# Reviewing a minibinder against a flavin reductase

A methionine on a surface loop is the landmark of this site on a flavin reductase from Alphaproteobacteria. Near it lie a tyrosine and a phenylalanine on strands, with basic side chains around the margins. The starting design, a 68-residue minibinder, meets this surface mainly through its first and fourth helices. All structures and binding outcomes here are computed, not measured in a laboratory.

Target sequence, possibly one domain of the protein: MTITAEEFKQGMRMLCGGVTIVTTKHAGQASGLTATAVCSLSAEPPRILACINRGGTTYGMVSQSRRFCVNVLTADQAELASCFAGMLRIGTEDRFNYGEWTRLTTGSPVLEDALASFDCTVSSIMDTGSHAIIIGDIVEVQVSPGGDPLLYMDGQFSTRGPIPDNGAGKGGARSSSAA

Starting binder: VDYDDFFDSFISKEDAKEYVQELLEDLREDDDDNEDLIAMLEFILQAVDDGDENYGRDLFEFLIFYEN

Computed backbone of the complex, before any changes:
Amino acid sequence: MTITAEEFKQGMRMLCGGVTIVTTKHAGQASGLTATAVCSLSAEPPRILACINRGGTTYGMVSQSRRFCVNVLTADQAELASCFAGMLRIGTEDRFNYGEWTRLTTGSPVLEDALASFDCTVSSIMDTGSHAIIIGDIVEVQVSPGGDPLLYMDGQFSTRGPIPDNGAGKGGARSSSAA
Amino acid sequence: VDYDDFFDSFISKEDAKEYVQELLEDLREDDDDNEDLIAMLEFILQAVDDGDENYGRDLFEFLIFYEN
Repeated sequence: MTITAEEFKQGMRMLCGGVTIVTTKHAGQASGLTATAVCSLSAEPPRILACINRGGTTYGMVSQSRRFCVNVLTADQAELASCFAGMLRIGTEDRFNYGEWTRLTTGSPVLEDALASFDCTVSSIMDTGSHAIIIGDIVEVQVSPGGDPLLYMDGQFSTRGPIPDNGAGKGGARSSSAA
Repeated sequence: VDYDDFFDSFISKEDAKEYVQELLEDLREDDDDNEDLIAMLEFILQAVDDGDENYGRDLFEFLIFYEN
């Protein structure tokens, strides 16, 4: 018994995702795609992973270049996220006309005003079917001055907010918090 | 923030219909069993035809959850 595509989508909407752009460069050409399937793997060695569809240009280029960058987006970069998701009907390299790009150690495109960028060499690629898990050894990190993260949850772009105040504890914090 | 208008600003109904039809054609020619993905794209195509204002978001979610 397997879940439907609709059940999968509804579940994934609740798995709040930090929005990233995974980028690479090979033979003078750049490629990138918007991804939320990214997570820390380990600290020693320092590793991150991204799950990328094996049928696309970015996967093909990462597989050849053996390098990539994970660019973590800020809340004001929803247009950039939509562009690199493929919403605009433009060529893959033309997407880089949106945003300002530099490079770090590997030469993969690095978004200048990303919240953070993880510049990686490929450690391994695990074929799981439609997608591969691409494990990167992090060789350089860039963290940019303050901003709030771009998140995708519940069918919407969003960002962080404060945890709601417990109104039941007003003026009497000692009694509720003794537990 | 209402992001439905935001997503629709990146692709018109006409362009979304054409793009979804291209994605469908590619999946239908693939050797893999893609019936669930085909059904999802057919649902998005119907949403465009019905005048559903969420077509841009639906396409974005397909791209980030399944295609990318």

Each design is made from the working design, meaning the best so far, and is compared with it. Replacements are always in the binder.

## 1. V to I at position 1

Replacing V with I at position 1 is predicted to be harmless, with no gain either. Neither side chain makes steady contact with the target from this loop at the start of the chain, so the extra carbon probably has nothing to pack against. The working design keeps V1.

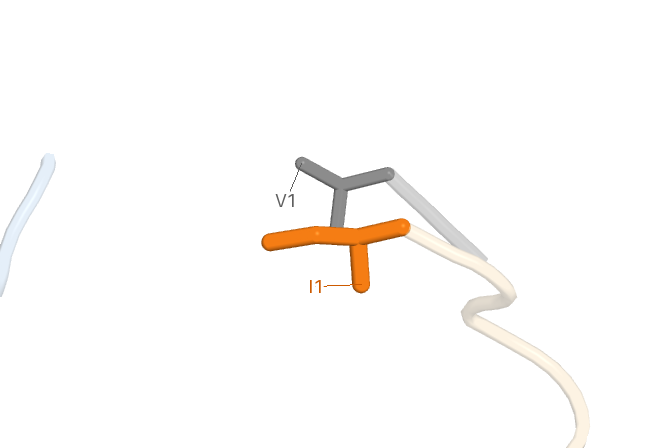
V to I at position 1, with the old side chain gray and the new one orange; target residues, blue in these close-ups, are too distant to be drawn. Each close-up shows one of several predicted models, with close polar atoms joined by dashes; the discussion ignores those that don't recur across predictions.

## 2. F to W at position 10, N to D at position 68

With F to W at position 10 and N to D at position 68, the modelled interface deteriorates sharply. In the first helix, F10 rests against target E79, S82, M87 and L88; the larger W10 loses M87. At the binder's C terminus, N68 packs against target L33 and hydrogen-bonds to the backbones of target T34, A85 and N53. D68 only grazes target L33, N53 and H131.

Aspartate lacks asparagine's side-chain hydrogen-bond donor and adds a charge beside the terminal carboxylate, which may unseat the tail. Binder I64 and F65 also lose some packing, while binder D58 gains a salt bridge to target R13. Either replacement could be responsible, and neither is kept.

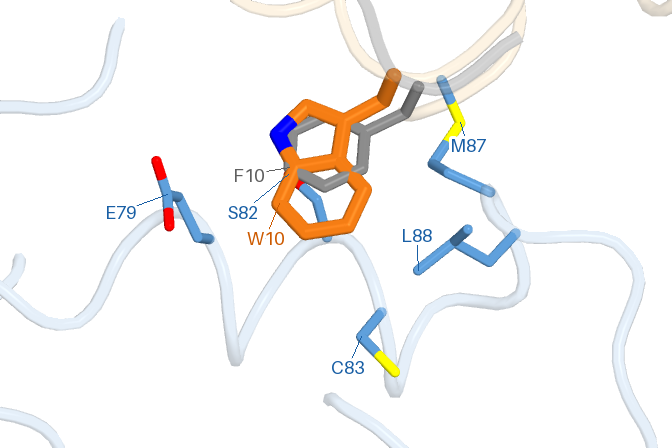
F to W at position 10, with target E79, S82, C83, M87 and L88.

## 3. Y to F at position 3, E to D at position 61

The pairing of Y to F at position 3 and E to D at position 61 leaves the modelled interface about as good as before. In the opening loop, F3 preserves the ring contact with target F157 and adds target A78. In the fourth helix, D61 retains E61's salt bridge to target R13 and hydrogen bond to target Y152, although its packing moves from those residues to target K9.

Nearby, binder D58 gains salt bridges to target K9 and R13. Keeping a ring and a carboxylate seems to preserve the main interactions, though opposing effects could be cancelling. Y3 and E61 stay.

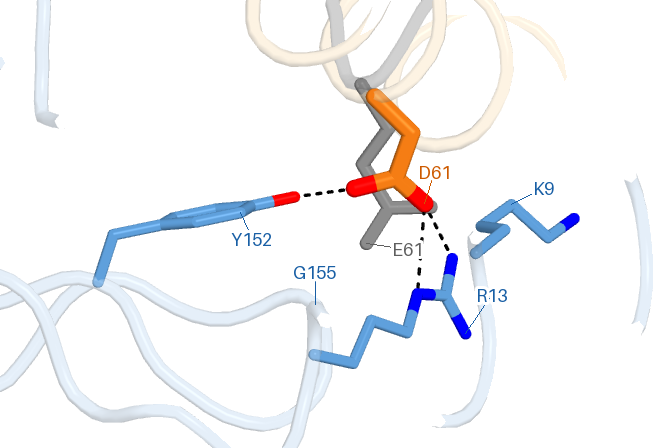
E to D at position 61, with target K9, R13, Y152 and G155.

## 4. F to Y at position 65, E to L at position 67

When F to Y at position 65 accompanies E to L at position 67, the modelled interface improves. Both lie near the end of the fourth helix. F65 packs against target K9, M12, R13 and Y152, whereas Y65 sits against target F8 and M12. The backbone hydrogen bond from E67 to target N53 disappears, and L67 only brushes that residue.

Those local changes do not explain the gain. Farther away, however, binder Y3 gains a hydrogen bond to the backbone of target A75 and packing against target S158, and binder F7 reaches target M87. Binder L59, I64 and Y66 lose some packing. The binder may be settling differently across the site, though neither replacement can take the credit alone. Both enter the working design.

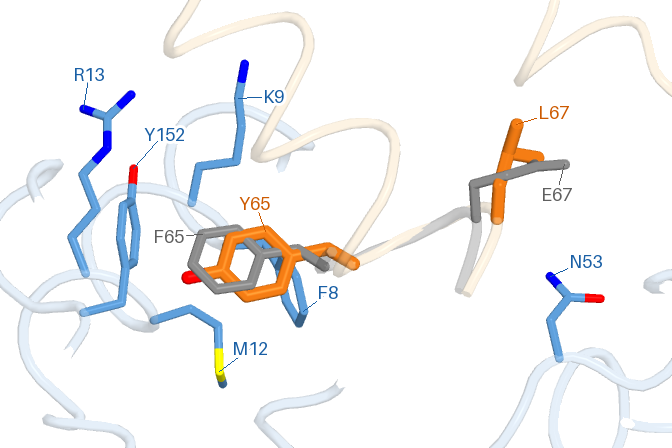
F to Y at position 65 and E to L at position 67, with target F8, K9, M12, R13, N53 and Y152.

## 5. Y to A at position 3, F to L at position 6

Making Y to A at position 3 together with F to L at position 6 is predicted to be harmful. Y3 hydrogen-bonds to the backbone of target A75 and lies against target L150, F157 and S158; A3 touches only target Q156. In the first helix, F6 spans target A78, E79, S82 and F157, of which L6 retains just F157.

Binder F7, F10 and E61 lose some packing too. The smaller side chains probably leave this patch poorly covered, but their separate costs are unknown. The working design keeps both rings.

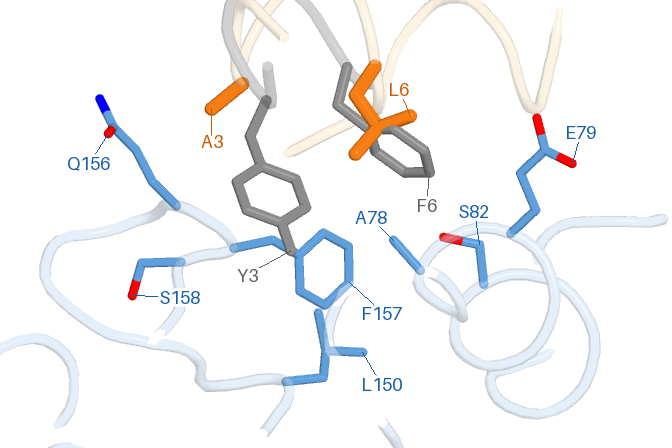
Y to A at position 3 and F to L at position 6, with target A78, E79, S82, L150, Q156, F157 and S158.

## 6. L to M at position 59

For L to M at position 59, the prediction is essentially no change. Either side chain makes only glancing contact with target M87 from the fourth helix, and binder E18 picks up packing against target R89. Methionine is hydrophobic and close to leucine in size, which plausibly makes it a workable substitute. L59 remains.

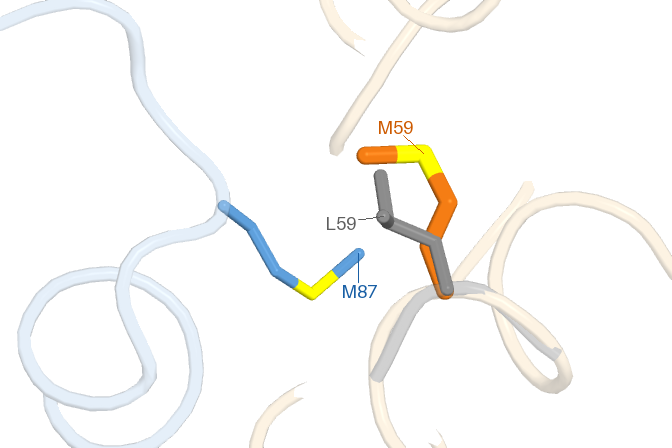
L to M at position 59, beside target M87.

## 7. Y to F at position 65, L to G at position 67

The modelled interface deteriorates with Y to F at position 65 and L to G at position 67. F65 returns to target K9, M12, R13 and Y152, and G67 restores the backbone hydrogen bond to target N53. Other starting contacts also return, but binder Y3 loses target A75 and S158, and binder F7 loses target M87.

This largely reverses the contact changes of design 4, suggesting that the arrangement at the binder's N-terminal end matters more than the recovered contacts. Glycine may also loosen the helix, so the result does not isolate the hydroxyl of Y65. Both replacements are dropped.

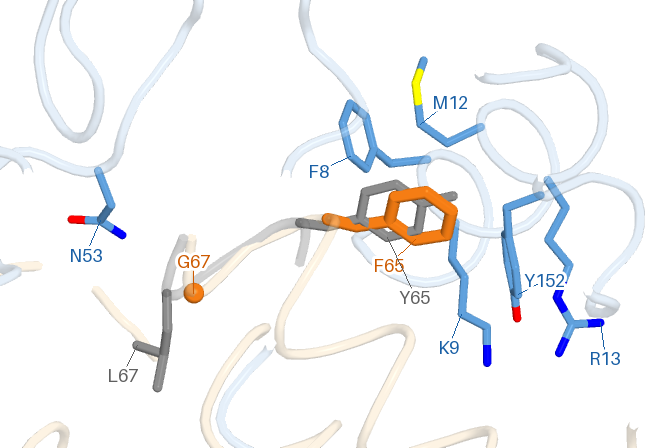
Y to F at position 65 and L to G at position 67, with target F8, K9, M12, R13, N53 and Y152.

## 8. Y to R at position 19

Y to R at position 19 is predicted to be helpful. From the second helix, Y19 hydrogen-bonds to the backbone of target G86 and packs against target G86, M87 and R89. R19 keeps that bond and the packing on M87 and R89, and adds a hydrogen bond to the backbone of target L88.

Arginine's long side chain ends in a group well suited to donating hydrogen bonds to backbone carbonyls. A better hold on this loop may outweigh the repulsion expected from nearby target R95. Binder E18, L59 and Y66 also gain packing, while binder Y65 loses target F8. R19 joins the working design.

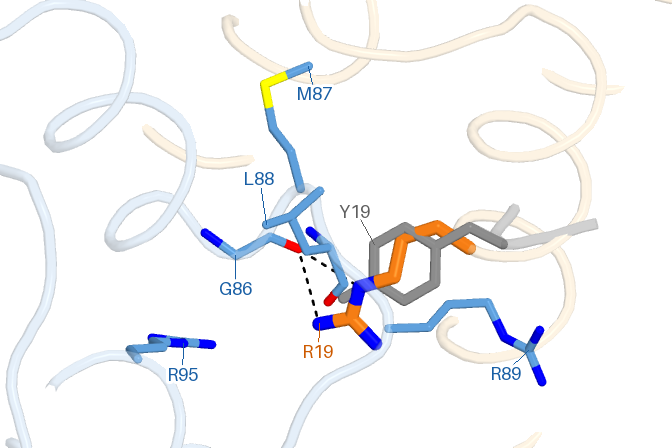
Y to R at position 19, with target G86, M87, L88, R89 and R95.

## 9. L to K at position 59

Changing L to K at position 59 is predicted to be very harmful. L59 now packs against target M87, but the lysine design yields no reliable placement on the target, so its contacts cannot be read. Since methionine is tolerated here, a reasonable inference is that the charge disturbs hydrophobic packing, at the interface or within the binder. The working design retains L59.

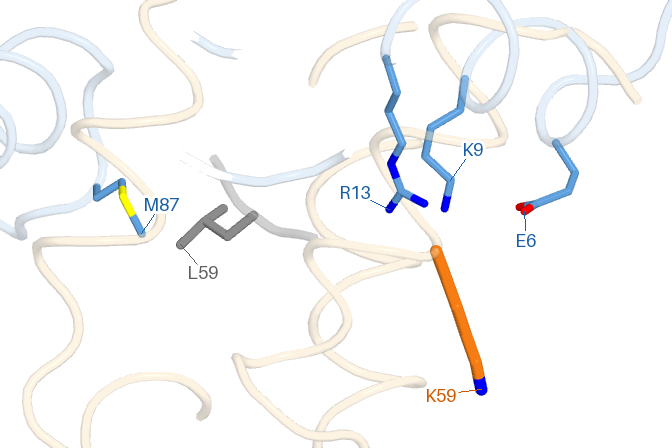
L to K at position 59, laid onto the earlier design's pose, with target E6, K9, R13 and M87.

## 10. L to F at position 59, F to L at position 60

With L to F at position 59 and F to L at position 60, the modelled interface suffers a large deterioration. F59 still meets target M87. Next door, F60 reaches target S82, A85, M87, Y152 and F157, whereas L60 keeps only Y152 and F157.

Binder Y3 also loses target A75, L150 and S158, while binder F10 and I11 gain packing on target C83 and L88, respectively. Moving the ring one position along the helix apparently fails to fill the space it leaves, though this design alone cannot apportion the loss. Neither replacement is kept.

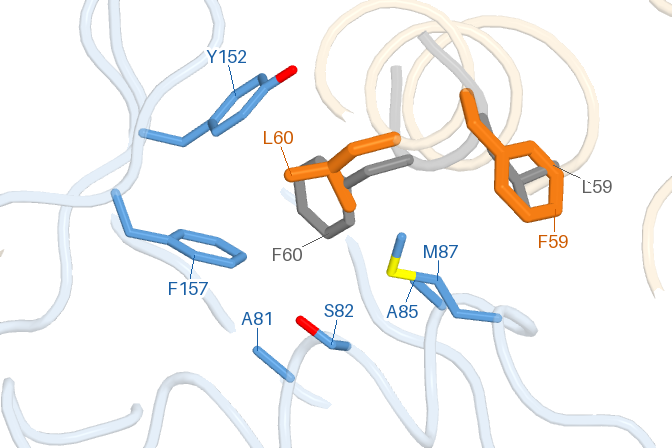
L to F at position 59 and F to L at position 60, with target A81, S82, A85, M87, Y152 and F157.

## 11. F to L at position 60

On its own, F to L at position 60 is predicted to be severely harmful. L60 again keeps target Y152 and F157 but loses target S82, A85 and M87. The binder shifts, and its Y3 comes away from target A75, L150 and F157.

This replacement is therefore enough to produce a large loss like that of design 10, leaving the effect of F59 unresolved. The broad ring of F60 probably seats the binder by bridging the target's aromatic residues and its methionine loop, a span leucine does not cover. F60 stays.

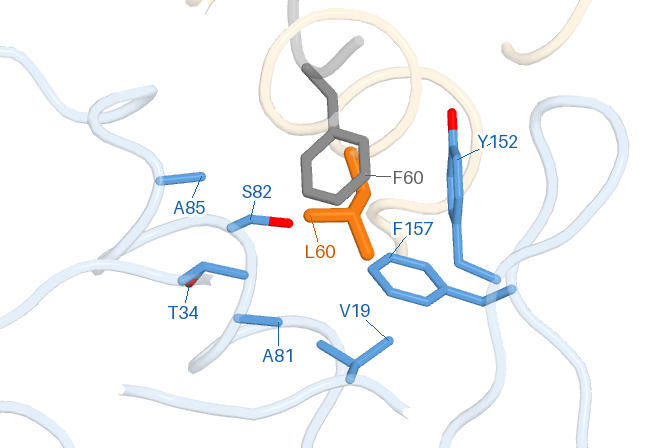
F to L at position 60, with target V19, T34, A81, S82, A85, Y152 and F157.

## 12. R to K at position 57

R to K at position 57 comes out as harmless in the prediction, without any benefit. Both side chains pack against target G155 from the fourth helix and put a positive charge near target R13. Any repulsion presumably persists, so this design says little about removing the charge. R57 is retained.

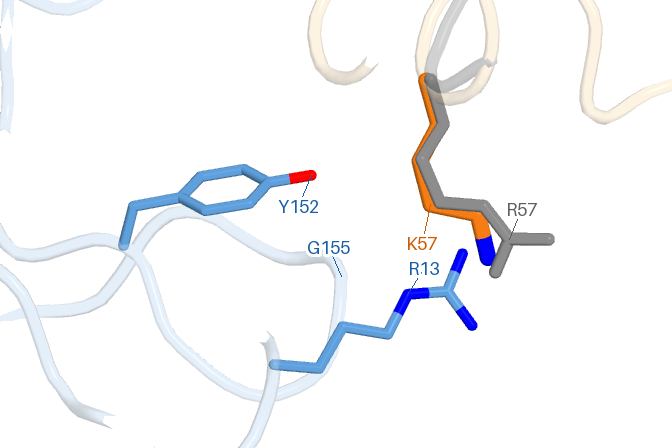
R to K at position 57, with target R13, Y152 and G155.

## 13. Y to R at position 66

After Y to R at position 66, the modelled interface deteriorates greatly. Near the end of the fourth helix, Y66 packs against target F8 and makes a backbone hydrogen bond to target N53. R66 has no lasting target contact. The binder moves, and its distant Y3 loses target A75, L150 and F157.

A flexible, charged side chain is probably a poor substitute for the ring beside target F8, and losing that support may unsettle the whole pose. The working design keeps Y66.

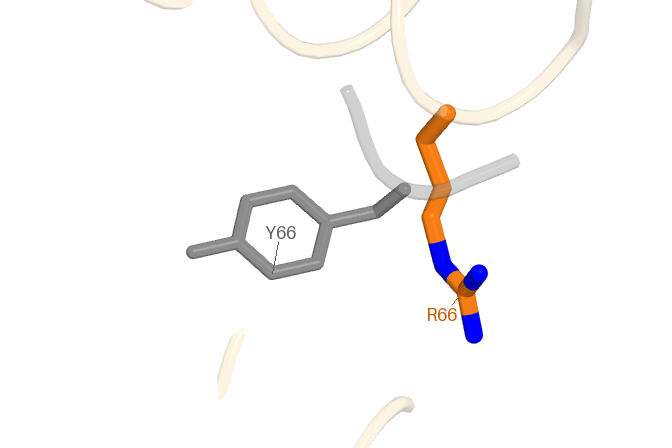
Y to R at position 66, with the old binder laid onto the new pose and no target residue close enough to be drawn.

## 14. R to Q at position 19, N to R at position 68

Together, R to Q at position 19 and N to R at position 68 are predicted to be harmful. Q19 preserves the hydrogen bond to target G86 and the packing on target M87 and R89. It removes the like charge near target R95 but loses the bond to the backbone of target L88.

R68 keeps target L33 and N53 and adds packing on target A35 and hydrogen bonds to target H131, yet gives up N68's bonds to the backbones of target T34 and A85. Binder Y65 and Y66 gain contacts as well. The lost backbone bonds may be worth more than these additions, though the two replacements cannot be judged separately. Both are set aside.

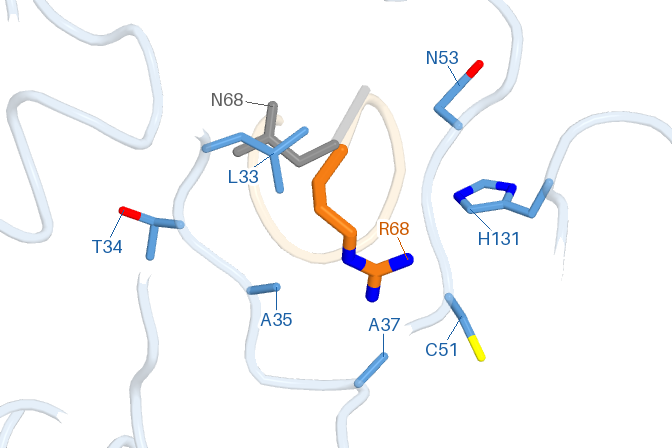
N to R at position 68, with target L33, T34, A35, A37, C51, N53 and H131.

## 15. E to Q at position 22

The modelled interface holds steady with E to Q at position 22. This second-helix residue forms a salt bridge with target R89 in the starting design, but in the working design it scarcely reaches R89, and the same is true of Q22. Its charge therefore seems to contribute little. E22 stays.

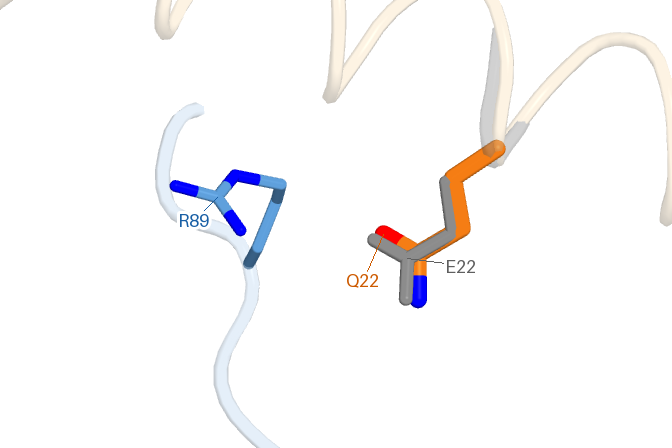
E to Q at position 22, beside target R89.

## What this target wants from a binder

The best design overall is design 8, carrying Y to R at position 19, F to Y at position 65 and E to L at position 67. Its modelled interface is confidently placed and greatly improved over the start.

Final binder: VDYDDFFDSFISKEDAKERVQELLEDLREDDDDNEDLIAMLEFILQAVDDGDENYGRDLFEFLIYYLN

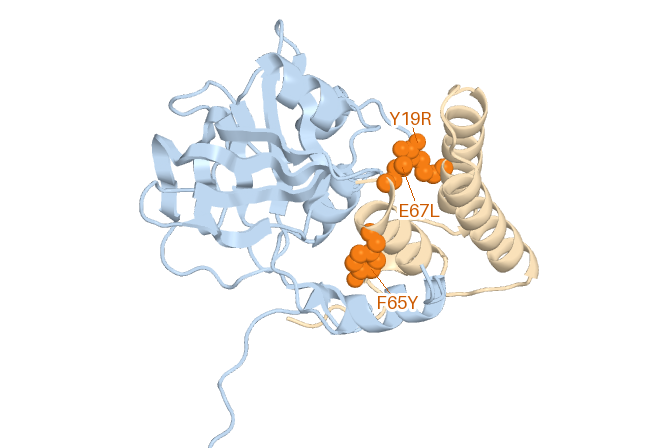
The whole final complex, with the target pale blue, the binder pale orange and the side chains that differ from the start as orange spheres.

The predictions favor aromatic coverage of the surface around target M87, Y152 and F157. Binder F60 has the clearest support, with Y3, F6, F7 and F10 extending the patch. Binder Y66 appears to secure the other end against target F8. Position 59 suits an uncharged hydrophobic residue such as leucine or methionine.

Around that core, the predictions favor hydrogen bonds to the target's backbone: binder R19 to target G86 and L88 and, on evidence from paired replacements, binder N68 to target T34 and A85. Y65 and L67 are supported as a pair. Binder E18 and E61 complement target R89 and R13, although the need for those charges is untested. Positions 1, 22 and 57 tolerate the conservative replacements tried.

The replacements most clearly disfavored by the predictions are leucine at position 60, lysine at position 59 and arginine at position 66. Shrinking the rings at positions 3 and 6 together also looks costly, and both designs that replace N68 fare worse, though each carries another change.